# Mutational analysis of a minibinder against a bacterial PatA-like N-terminal domain-containing protein

Target sequence: MGQSISGQLQYLSLPDVVSLINQSSMNGSLQVTTEDGVKGTLIFVGGKLVHAVYGNIFGDEAANHIMTWTNGTFSFTPGDWDGDPTITLSVEKFILDHTLRQDEDIAEIGQSISGTHQIRLARDTSQPDGIVLEPVEWSFLSCIQDGVSIAQITSELEITTDEARRIVAKLTKLGFVKIVTE

Starting binder sequence (69 residues): SLFNMSPEEAEQYLRDFERWIEELEQMAEEAEKEGDPDSAQMVRFLKAMIAVARRNLTAGMRFAERRNQ

Backbone model:
């Protein structure tokens, strides 16, 4: 039981790993290290998250910070833990809060976007594998070419301006596109 | 990252993941045969992780193919 399982967040996101630990009812510690060397630890008992540490922060706040990490490595070491729980929320709640936080950021970005803005493809190497785009989001990416404006793509796909703003904001946050500024 | 990975590297990872999934299921079955349920649990947990990683890599490859057309 001293063996650990390690992996990279670009292939297996933290929500994926935490969900698998929970579903498998595993006991152990999950250490996460970002590419910058920042470390965090999540402790599981019976698949339930019971403790988290990030620097001098612990409990629910530490777990919320760690769950936002999208790069680096993880190492899960099976084992028992007999400390007092510091987590009050379920694994499902932490995953849901992460999803909702992403939606709020996307909405904020979208409010700065104009249909006259031009857009280009970008390459952002920090995005984790397993991102699922809706069919309309894939279609939007396929319309991007030199000099195209957001309004032109919006018209071609016959979507609303609000939907185009949401899609562009999401794709920008995920690093698939950039708005061309003049 | 996935978008900087060559198609050959991605295909090699997918072949490795398929092989490892098969090997891990065999290891889990052997552990059950030997009466070692803790080892079987750990091996199946690892198998499940690799299955998710394979799914994620496959999705990323489909996106990259569209950008190259």
């Amino acid at each position: 039981m001293g063996q650990s399982i390690s992996g990279q967040l670009q292939y297996l996101s933290l929500p994926d790993v935490v969900s698998l630990i929970n579903q498998s009812s595993m006991n152990g510690s999950l250490q996460v290290t970002t590419e910058d060397g920042v470390k965090g630890t999540l402790i599981f008992v019976g698949g339930k998250l019971v403790h988290a540490v990030y620097g001098n922060i612990f409990g629910d706040e530490a777990a919320n910070h760690i769950m936002t990490w999208t790069n680096g490595t993880f190492s899960f070491t099976p084992g028992d833990w007999d400390g007092d729980p510091t987590i009050t929320l379920s694994v499902e709640k932490f995953i849901l809060d992460h999803t909702l936080r992403q939606d709020e950021d996307i909405a904020e970005i979208g409010q700065s976007i104009s249909g006259t803005h031009q857009i280009r493809l970008a390459r952002d190497t920090s995005q984790p594998d397993g991102i699922v785009l809706e069919p309309v989001e894939w279609s939007f990416l396929s319309c991007i070419q030199d000099g195209v404006s957001i309004a032109q793509i919006t018209s071609e796909l016959e979507i609303t301006t609000d939907e185009a703003r949401r899609i562009v904001a999401k794709l920008t946050k995920l690093g698939f596109v950039k708005i061309v500024t003049e | 990252s996935l978008f900087n990975m060559s198609p050959e590297e991605a295909e090699q990872y997918l072949r490795d993941f398929e092989r490892w999934i098969e090997e891990l299921e065999q290891m889990a079955e052997e552990a059950e045969k030997e009466g070692d349920p803790d080892s079987a649990q750990m091996v199946r947990f690892l198998k499940a992780m690799i299955a998710v990683a394979r799914r994620n890599l496959t999705a990323g490859m489909r996106f990259a193919e569209r950008r190259n057309q």

The binder's second helix lies across a hydrophobic target patch formed by Ile5, Leu12, Leu20, Ile21, Met26, Phe74 and Phe76, and reaches a second patch around Trp138. All structures and binding effects described here are computed, and none has been measured in the laboratory.

## Step 1: F3L/A48V/V52A

Binder Phe3 rests against target Arg123, Ala48 grazes Leu20, and Val52 contacts Leu12, Asp16 and Leu20. With F3L/A48V/V52A, predicted affinity falls sharply. No reliable pose emerges. Shortening Val52 may uncover hydrophobic surface, but the three effects cannot be separated.

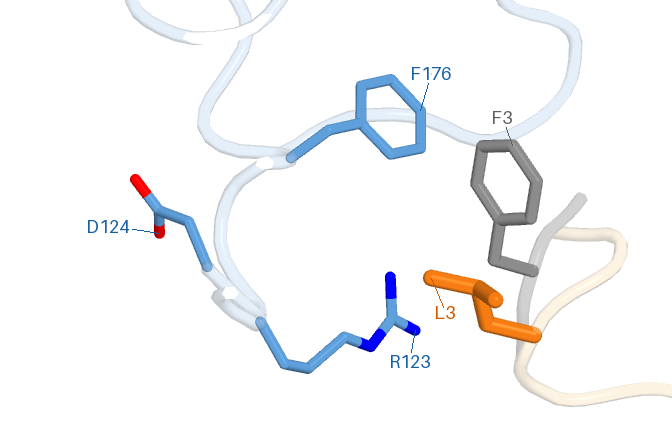
F3L near target Arg123, Asp124 and Phe176, with the old side chain gray, the new one orange and target residues blue. These views use one predicted model apiece and draw its polar contacts as dashes; the text goes by what most predictions agree on, which may be fewer bonds.

## Step 2: M49F/N56K

Binder Met49 sits among target Ile5, Leu12, Leu20 and Phe74, while Asn56 hydrogen-bonds to Asp16 and the Tyr11 backbone. Once M49F/N56K is made, the modelled interaction is undermined. The binder's placement becomes uncertain, possibly because a long lysine cannot reproduce the short amide's hydrogen bonds.

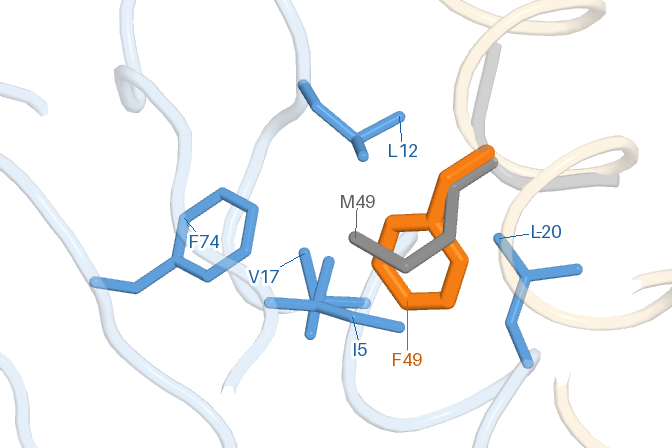
M49F, overlaid on the earlier pose, with target Ile5, Leu12, Val17, Leu20 and Phe74.

## Step 3: L2G/L46V

Binder Leu2 has no persistent target contact, and Leu46 touches Ile5. Bearing L2G/L46V, the binder is expected to bind with roughly unchanged strength. The pose shifts, but Val46 still reaches Ile5 and Gly2 remains free, suggesting that a smaller hydrophobe suffices at 46. The starting design remains the running best.

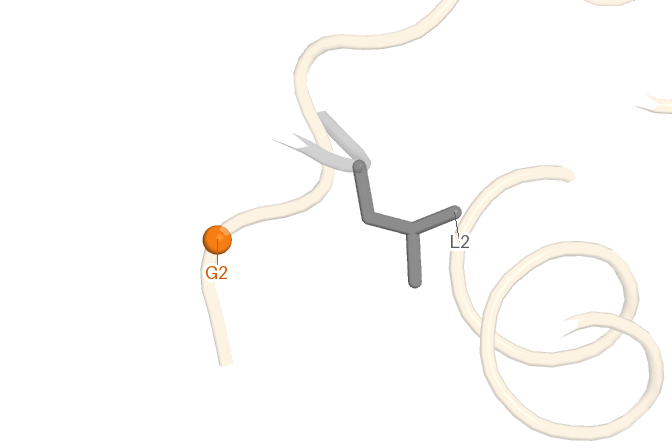
L2G, with the old binder overlaid on the new pose and no target residue close enough to draw.

## Step 4: F45M/M49V/R67F

Binder Phe45 contacts target Ile5, Leu20, Ile21, Met26 and Phe76, with Met49 filling the adjoining hollow. Arg67 brushes Leu121, Ala122 and Arg123. Relative to the running best, F45M/M49V/R67F seems, in the model, to strongly disfavor complex formation. The pose is unresolved. Reducing two neighboring central side chains together may leave the patch underfilled.

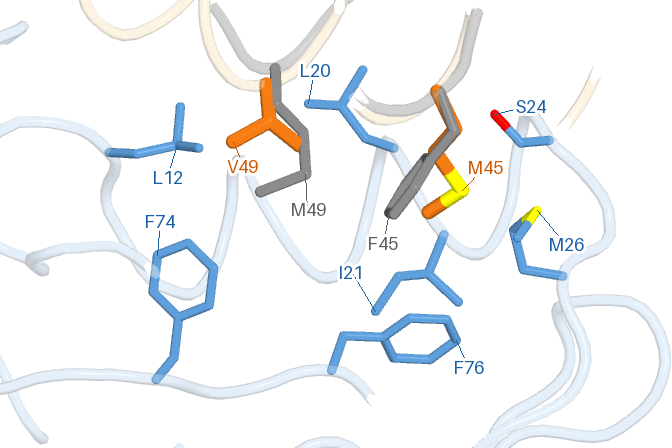
F45M/M49V, overlaid on the earlier pose, with target residues including Leu12, Leu20, Phe74 and Phe76.

## Step 5: F45Q/V52T/F63L

Binder Phe45 and Val52 cover the main patch, and Phe63 lies against target Trp138, Leu141 and Phe176. The F45Q/V52T/F63L form is predicted to grip the target far less tightly. It finds no dependable pose. Glutamine and threonine would bring polar groups onto a largely nonpolar surface, probably at a cost in desolvation.

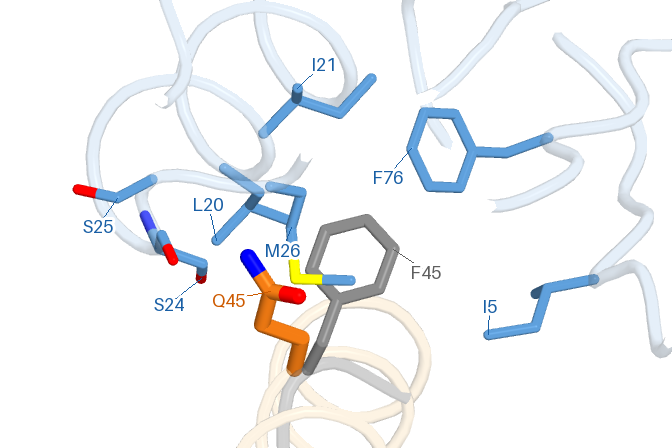
F45Q, overlaid on the earlier pose, with target residues including Leu20, Ile21, Met26 and Phe76.

## Step 6: F3Y/F45Q/L46V

Binder Phe3 contacts target Arg123, while Phe45 and Leu46 both touch Ile5. The F3Y/F45Q/L46V variant loses much of its computed affinity. Its position is poorly defined. Because L46V was tolerated in step 3 and F45Q recurs from step 5, the polar glutamine is the likeliest cause.

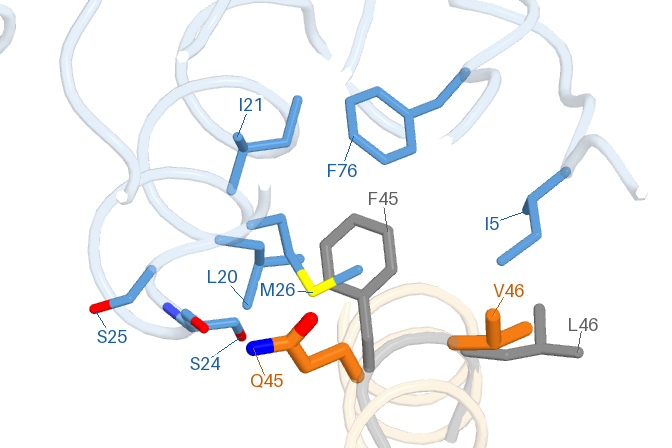
F45Q/L46V, overlaid on the earlier pose, with target residues including Ile5, Leu20 and Phe76.

## Step 7: F3H/F45A

Binder Phe3 again starts against target Arg123, and Phe45 in the hydrophobic pocket. With F3H/F45A, predicted affinity drops steeply. No credible complex results. Alanine's methyl group probably leaves the pocket nearly empty, although His3 may contribute.

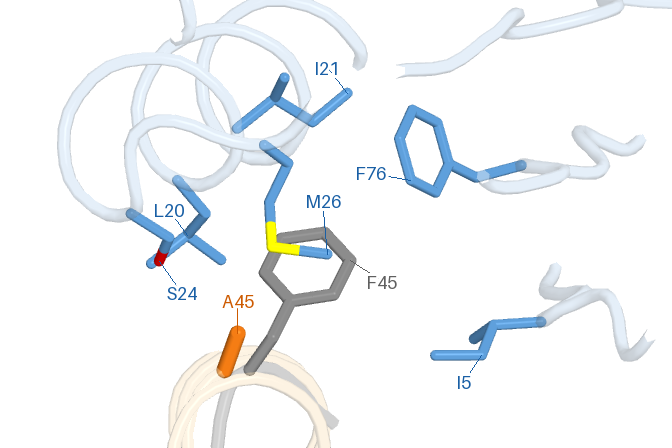
F45A, overlaid on the earlier pose, with target Ile5, Leu20, Ile21, Ser24, Met26 and Phe76.

## Step 8: Y13M/F45W

Binder Tyr13, on the first helix, skims target Tyr11, and Phe45 occupies the pocket by Ile21 and Phe76. Once Y13M/F45W is made, the computed interaction is severely weakened. The model cannot place the binder confidently. Tryptophan is largely hydrophobic, so its bulk may be the difficulty, though Y13M is not tested alone.

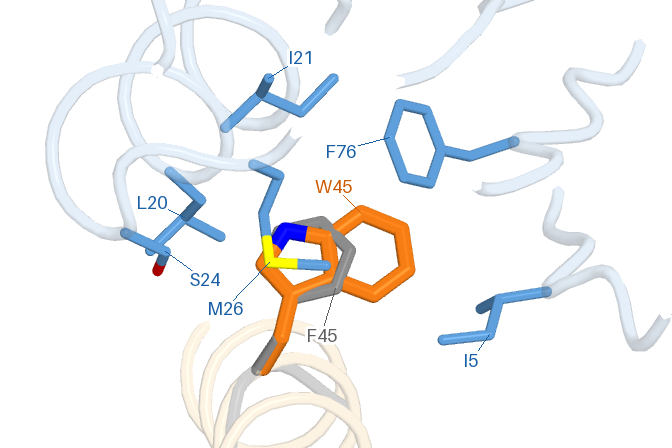
F45W, overlaid on the earlier pose, with target residues including Ile21, Met26 and Phe76.

## Step 9: L2H/D38L/A48M

Binder Leu2 makes no lasting contact, while Asp38 and Ala48 only graze target Met1 and Leu20, respectively. Bearing L2H/D38L/A48M, the binder is predicted to bind less strongly. The pose is uncertain, and the sparse original contacts do not explain the loss.

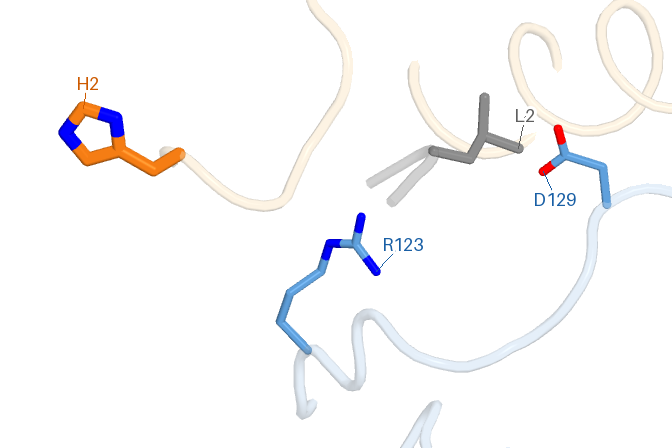
L2H, overlaid on the earlier pose, near target Arg123 and Asp129.

## Step 10: Y13F/R62E

Binder Tyr13 lightly touches target Tyr11, and Arg62 has no stable partner on the target. In the prediction, Y13F/R62E seems to leave complex formation essentially unaffected. Phe13 keeps the light contact and Glu62 stays unengaged, so neither the hydroxyl nor the positive charge appears important here. The pair is not carried forward.

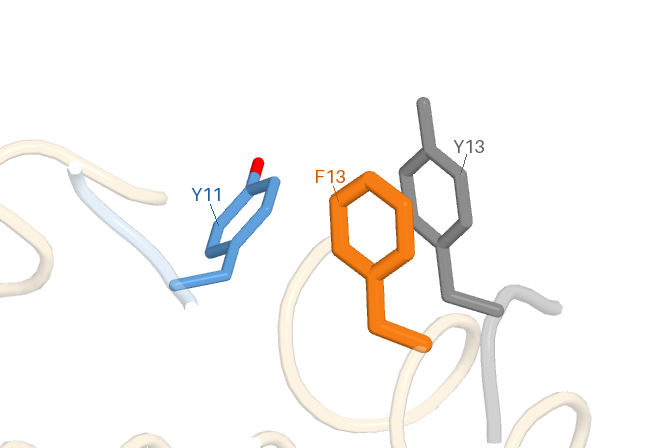
Y13F beside target Tyr11.

## Step 11: L2I/D38H/F45I

Binder Leu2 is unengaged, Asp38 brushes target Met1, and Phe45 fills its pocket. The L2I/D38H/F45I form is modelled to grip the target much less tightly. No trustworthy pose is obtained. Isoleucine branches next to the backbone and may fit the pocket or the helix poorly, but replacing Asp38 could also matter, as in step 9.

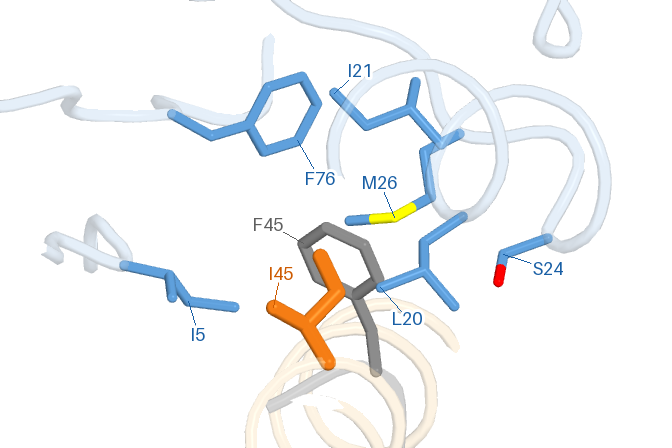
F45I with target Ile5, Leu20, Ile21, Ser24, Met26 and Phe76.

## Step 12: F45L/G60R

Binder Phe45 contacts target Ile5, Leu20, Ile21, Met26 and Phe76, whereas Gly60 has no consistent contact. The F45L/G60R variant gains predicted affinity and becomes the running best.

In a shifted pose, Leu45 keeps the phenylalanine's partners and adds target Ser24. Arg60 hydrogen-bonds to the Gln10 and Ile131 backbones and lies against Trp138. Binder Met42 picks up Met26, while Met49 loses Ile5. Leucine appears to satisfy the pocket without a ring, and arginine's long, hydrogen-donating side chain probably adds an anchor where glycine had none.

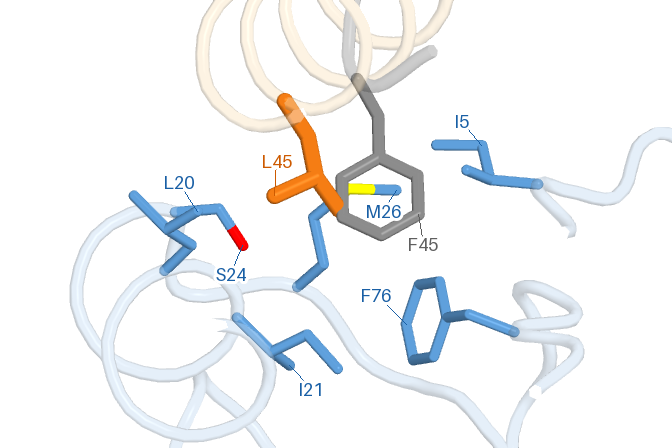
F45L with target Ile5, Leu20, Ile21, Ser24, Met26 and Phe76.

## Step 13: Q41Y/R67D

Binder Gln41 hydrogen-bonds to the target's Ser24 backbone and contacts Met26. Arg67 rests on Leu121, close to the like-charged Arg123. With Q41Y/R67D, expected affinity falls sharply. The pose is no longer well determined. Aspartate should relieve the repulsion, so losing the glutamine's hydrogen bond or the arginine's packing may outweigh that relief.

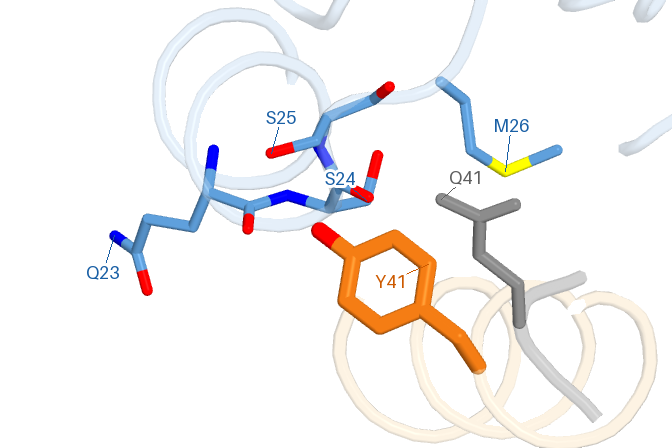
Q41Y, overlaid on the earlier pose, with target Gln23, Ser24, Ser25 and Met26.

## Step 14: A48R/R60G

Binder Ala48 skims target Leu20, and Arg60 engages Gln10, Ile131 and Trp138. Once A48R/R60G is made, the predicted interaction is undermined. Arg48 still only skims Leu20, Gly60 retains just a faint contact with Trp138, and binder Leu45 loses target Ser24. The missing hydrogen bonds support a role for Arg60 in step 12, although A48R confounds the comparison.

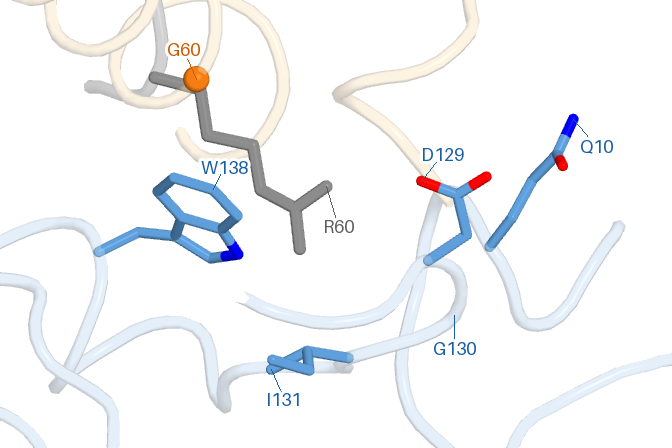
R60G with target Gln10, Asp129, Gly130, Ile131 and Trp138.

## Step 15: N4H/F63M

Binder Asn4 has no regular target contact, while Phe63 lies on Leu121, Trp138 and Leu141. Bearing N4H/F63M, the binder is computed to bind about as strongly as the running best, and the pair is not kept. The pose shifts, neither new residue holds a contact, and binder Arg60 leaves target Trp138. Packing on this second patch may therefore be partly dispensable.

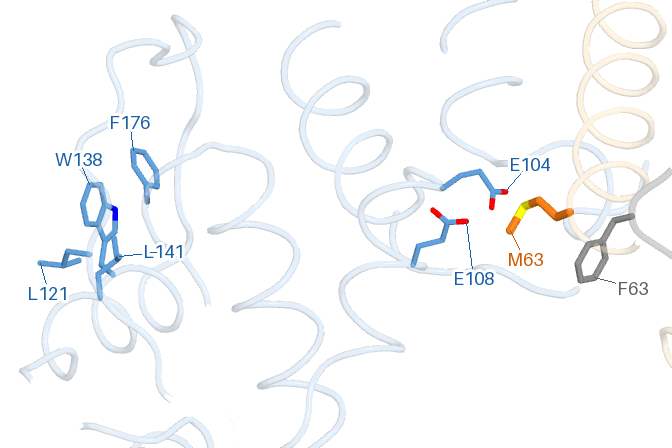
F63M with target residues including Leu121, Trp138, Leu141 and Phe176.

## Step 16: M49I/N56K

Binder Met49 contacts target Leu12, Leu20 and Phe74, and Asn56 hydrogen-bonds to the Tyr11 backbone. Relative to the running best, M49I/N56K seems to strongly disfavor the modelled complex. No convincing pose remains. N56K is shared with step 2, which casts suspicion on lysine, though the shorter isoleucine may also underfill the hollow.

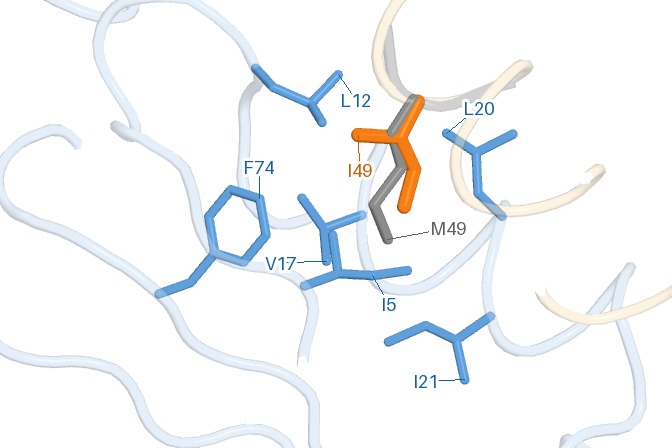
M49I, overlaid on the earlier pose, with target residues including Leu12, Leu20 and Phe74.

## Step 17: Y13F/F17E/M49F

Binder Tyr13 grazes target Tyr11, Phe17 has no sustained contact, and Met49 sits against Leu12, Leu20 and Phe74. The Y13F/F17E/M49F form is predicted to grip the target far more tightly and becomes the running best.

Phe49 keeps the methionine's partners and also reaches target Ile5 and Val17. The first helix engages further: Phe13 contacts target Gln10 and Tyr11, Glu17 lies against Tyr11, and Trp20 hydrogen-bonds to the Ser6 backbone. Binder Leu2 and Phe3 gain Trp138 and Leu121, respectively, while Met42 loses Ser4 and Met26.

The ring at 49 plausibly fills the hollow more completely, which would further implicate N56K in step 2. The first-helix mutations may share the credit, since none of the three is isolated.

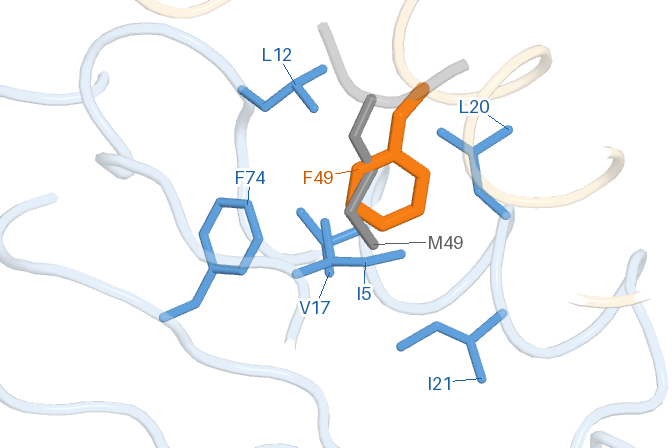
M49F with target Ile5, Leu12, Val17, Leu20, Ile21 and Phe74.

## Step 18: M42L/R62L

Binder Met42 contacts target Met1, Ile5 and Pro78, and Arg62 brushes Ser139. The M42L/R62L variant suffers a large loss of predicted affinity. The pose shifts, with Leu42 touching target Gln3, Ile5, Met26 and Pro78, and Leu62 unengaged. Binder Val52 gains Asp16, but Leu2 loses Trp138 and Phe3 loses Leu121 and Gln127. Branched leucine may reseat the helix and loosen the binder's N-terminus, although R62L could also be responsible.

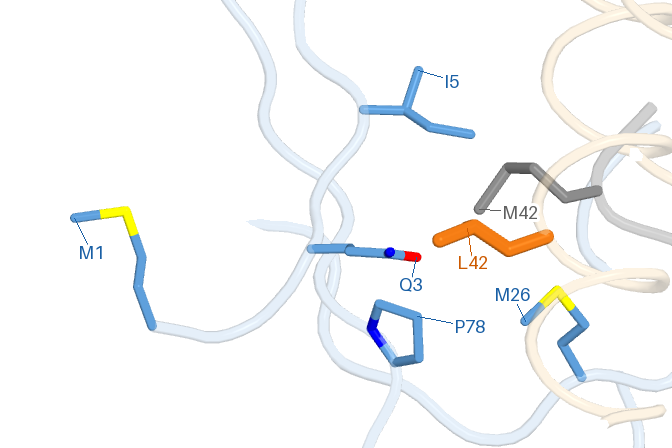
M42L with target Met1, Gln3, Ile5, Met26 and Pro78.

## Final design

The best design overall comes from step 17 and carries Y13F/F17E/F45L/M49F/G60R. Its modelled interface is confident, and its predicted binding is far stronger than that of the starting design.

Final binder sequence: SLFNMSPEEAEQFLRDEERWIEELEQMAEEAEKEGDPDSAQMVRLLKAFIAVARRNLTARMRFAERRNQ

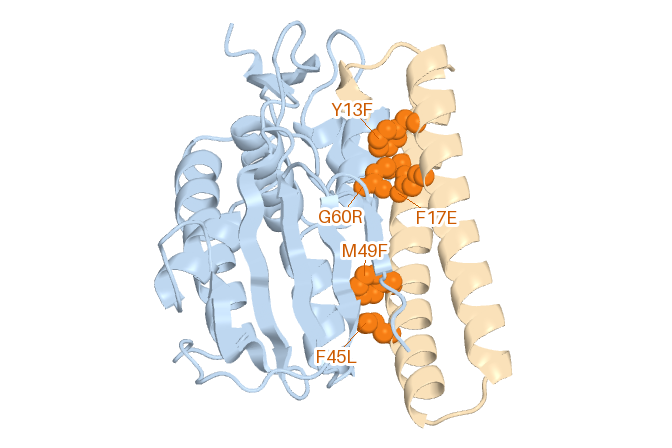
The final complex, with the target pale blue, the binder pale orange and side chains that differ from the start as orange spheres.

## What the target wants from a binder

The predictions favor a hydrophobic core on the binder's second helix: leucine at 45 against target Ile21, Met26 and Phe76, and phenylalanine at 49 against Leu12, Val17 and Phe74. Met42, Val52 and leucine or valine at 46 flank this core.

Around it, the favored design hydrogen-bonds to the target backbone, through Gln41 to Ser25, Asn56 to Tyr11, Arg60 to Gln10 and Trp20 to Ser6. Binder Phe13 and Glu17 cover target Tyr11, while Leu2, Phe3 and the apparently more replaceable Phe63 cover the region around Leu121 and Trp138.

The predictions argue against polar, very small or oversized residues at 45, β-branched residues at 45 or 49, lysine at 56 and removal of Arg60. Replacing Asp38, Gln41, Met42 or Arg67 also calls for caution. Because every step combines mutations, these preferences are inferences from groups of changes.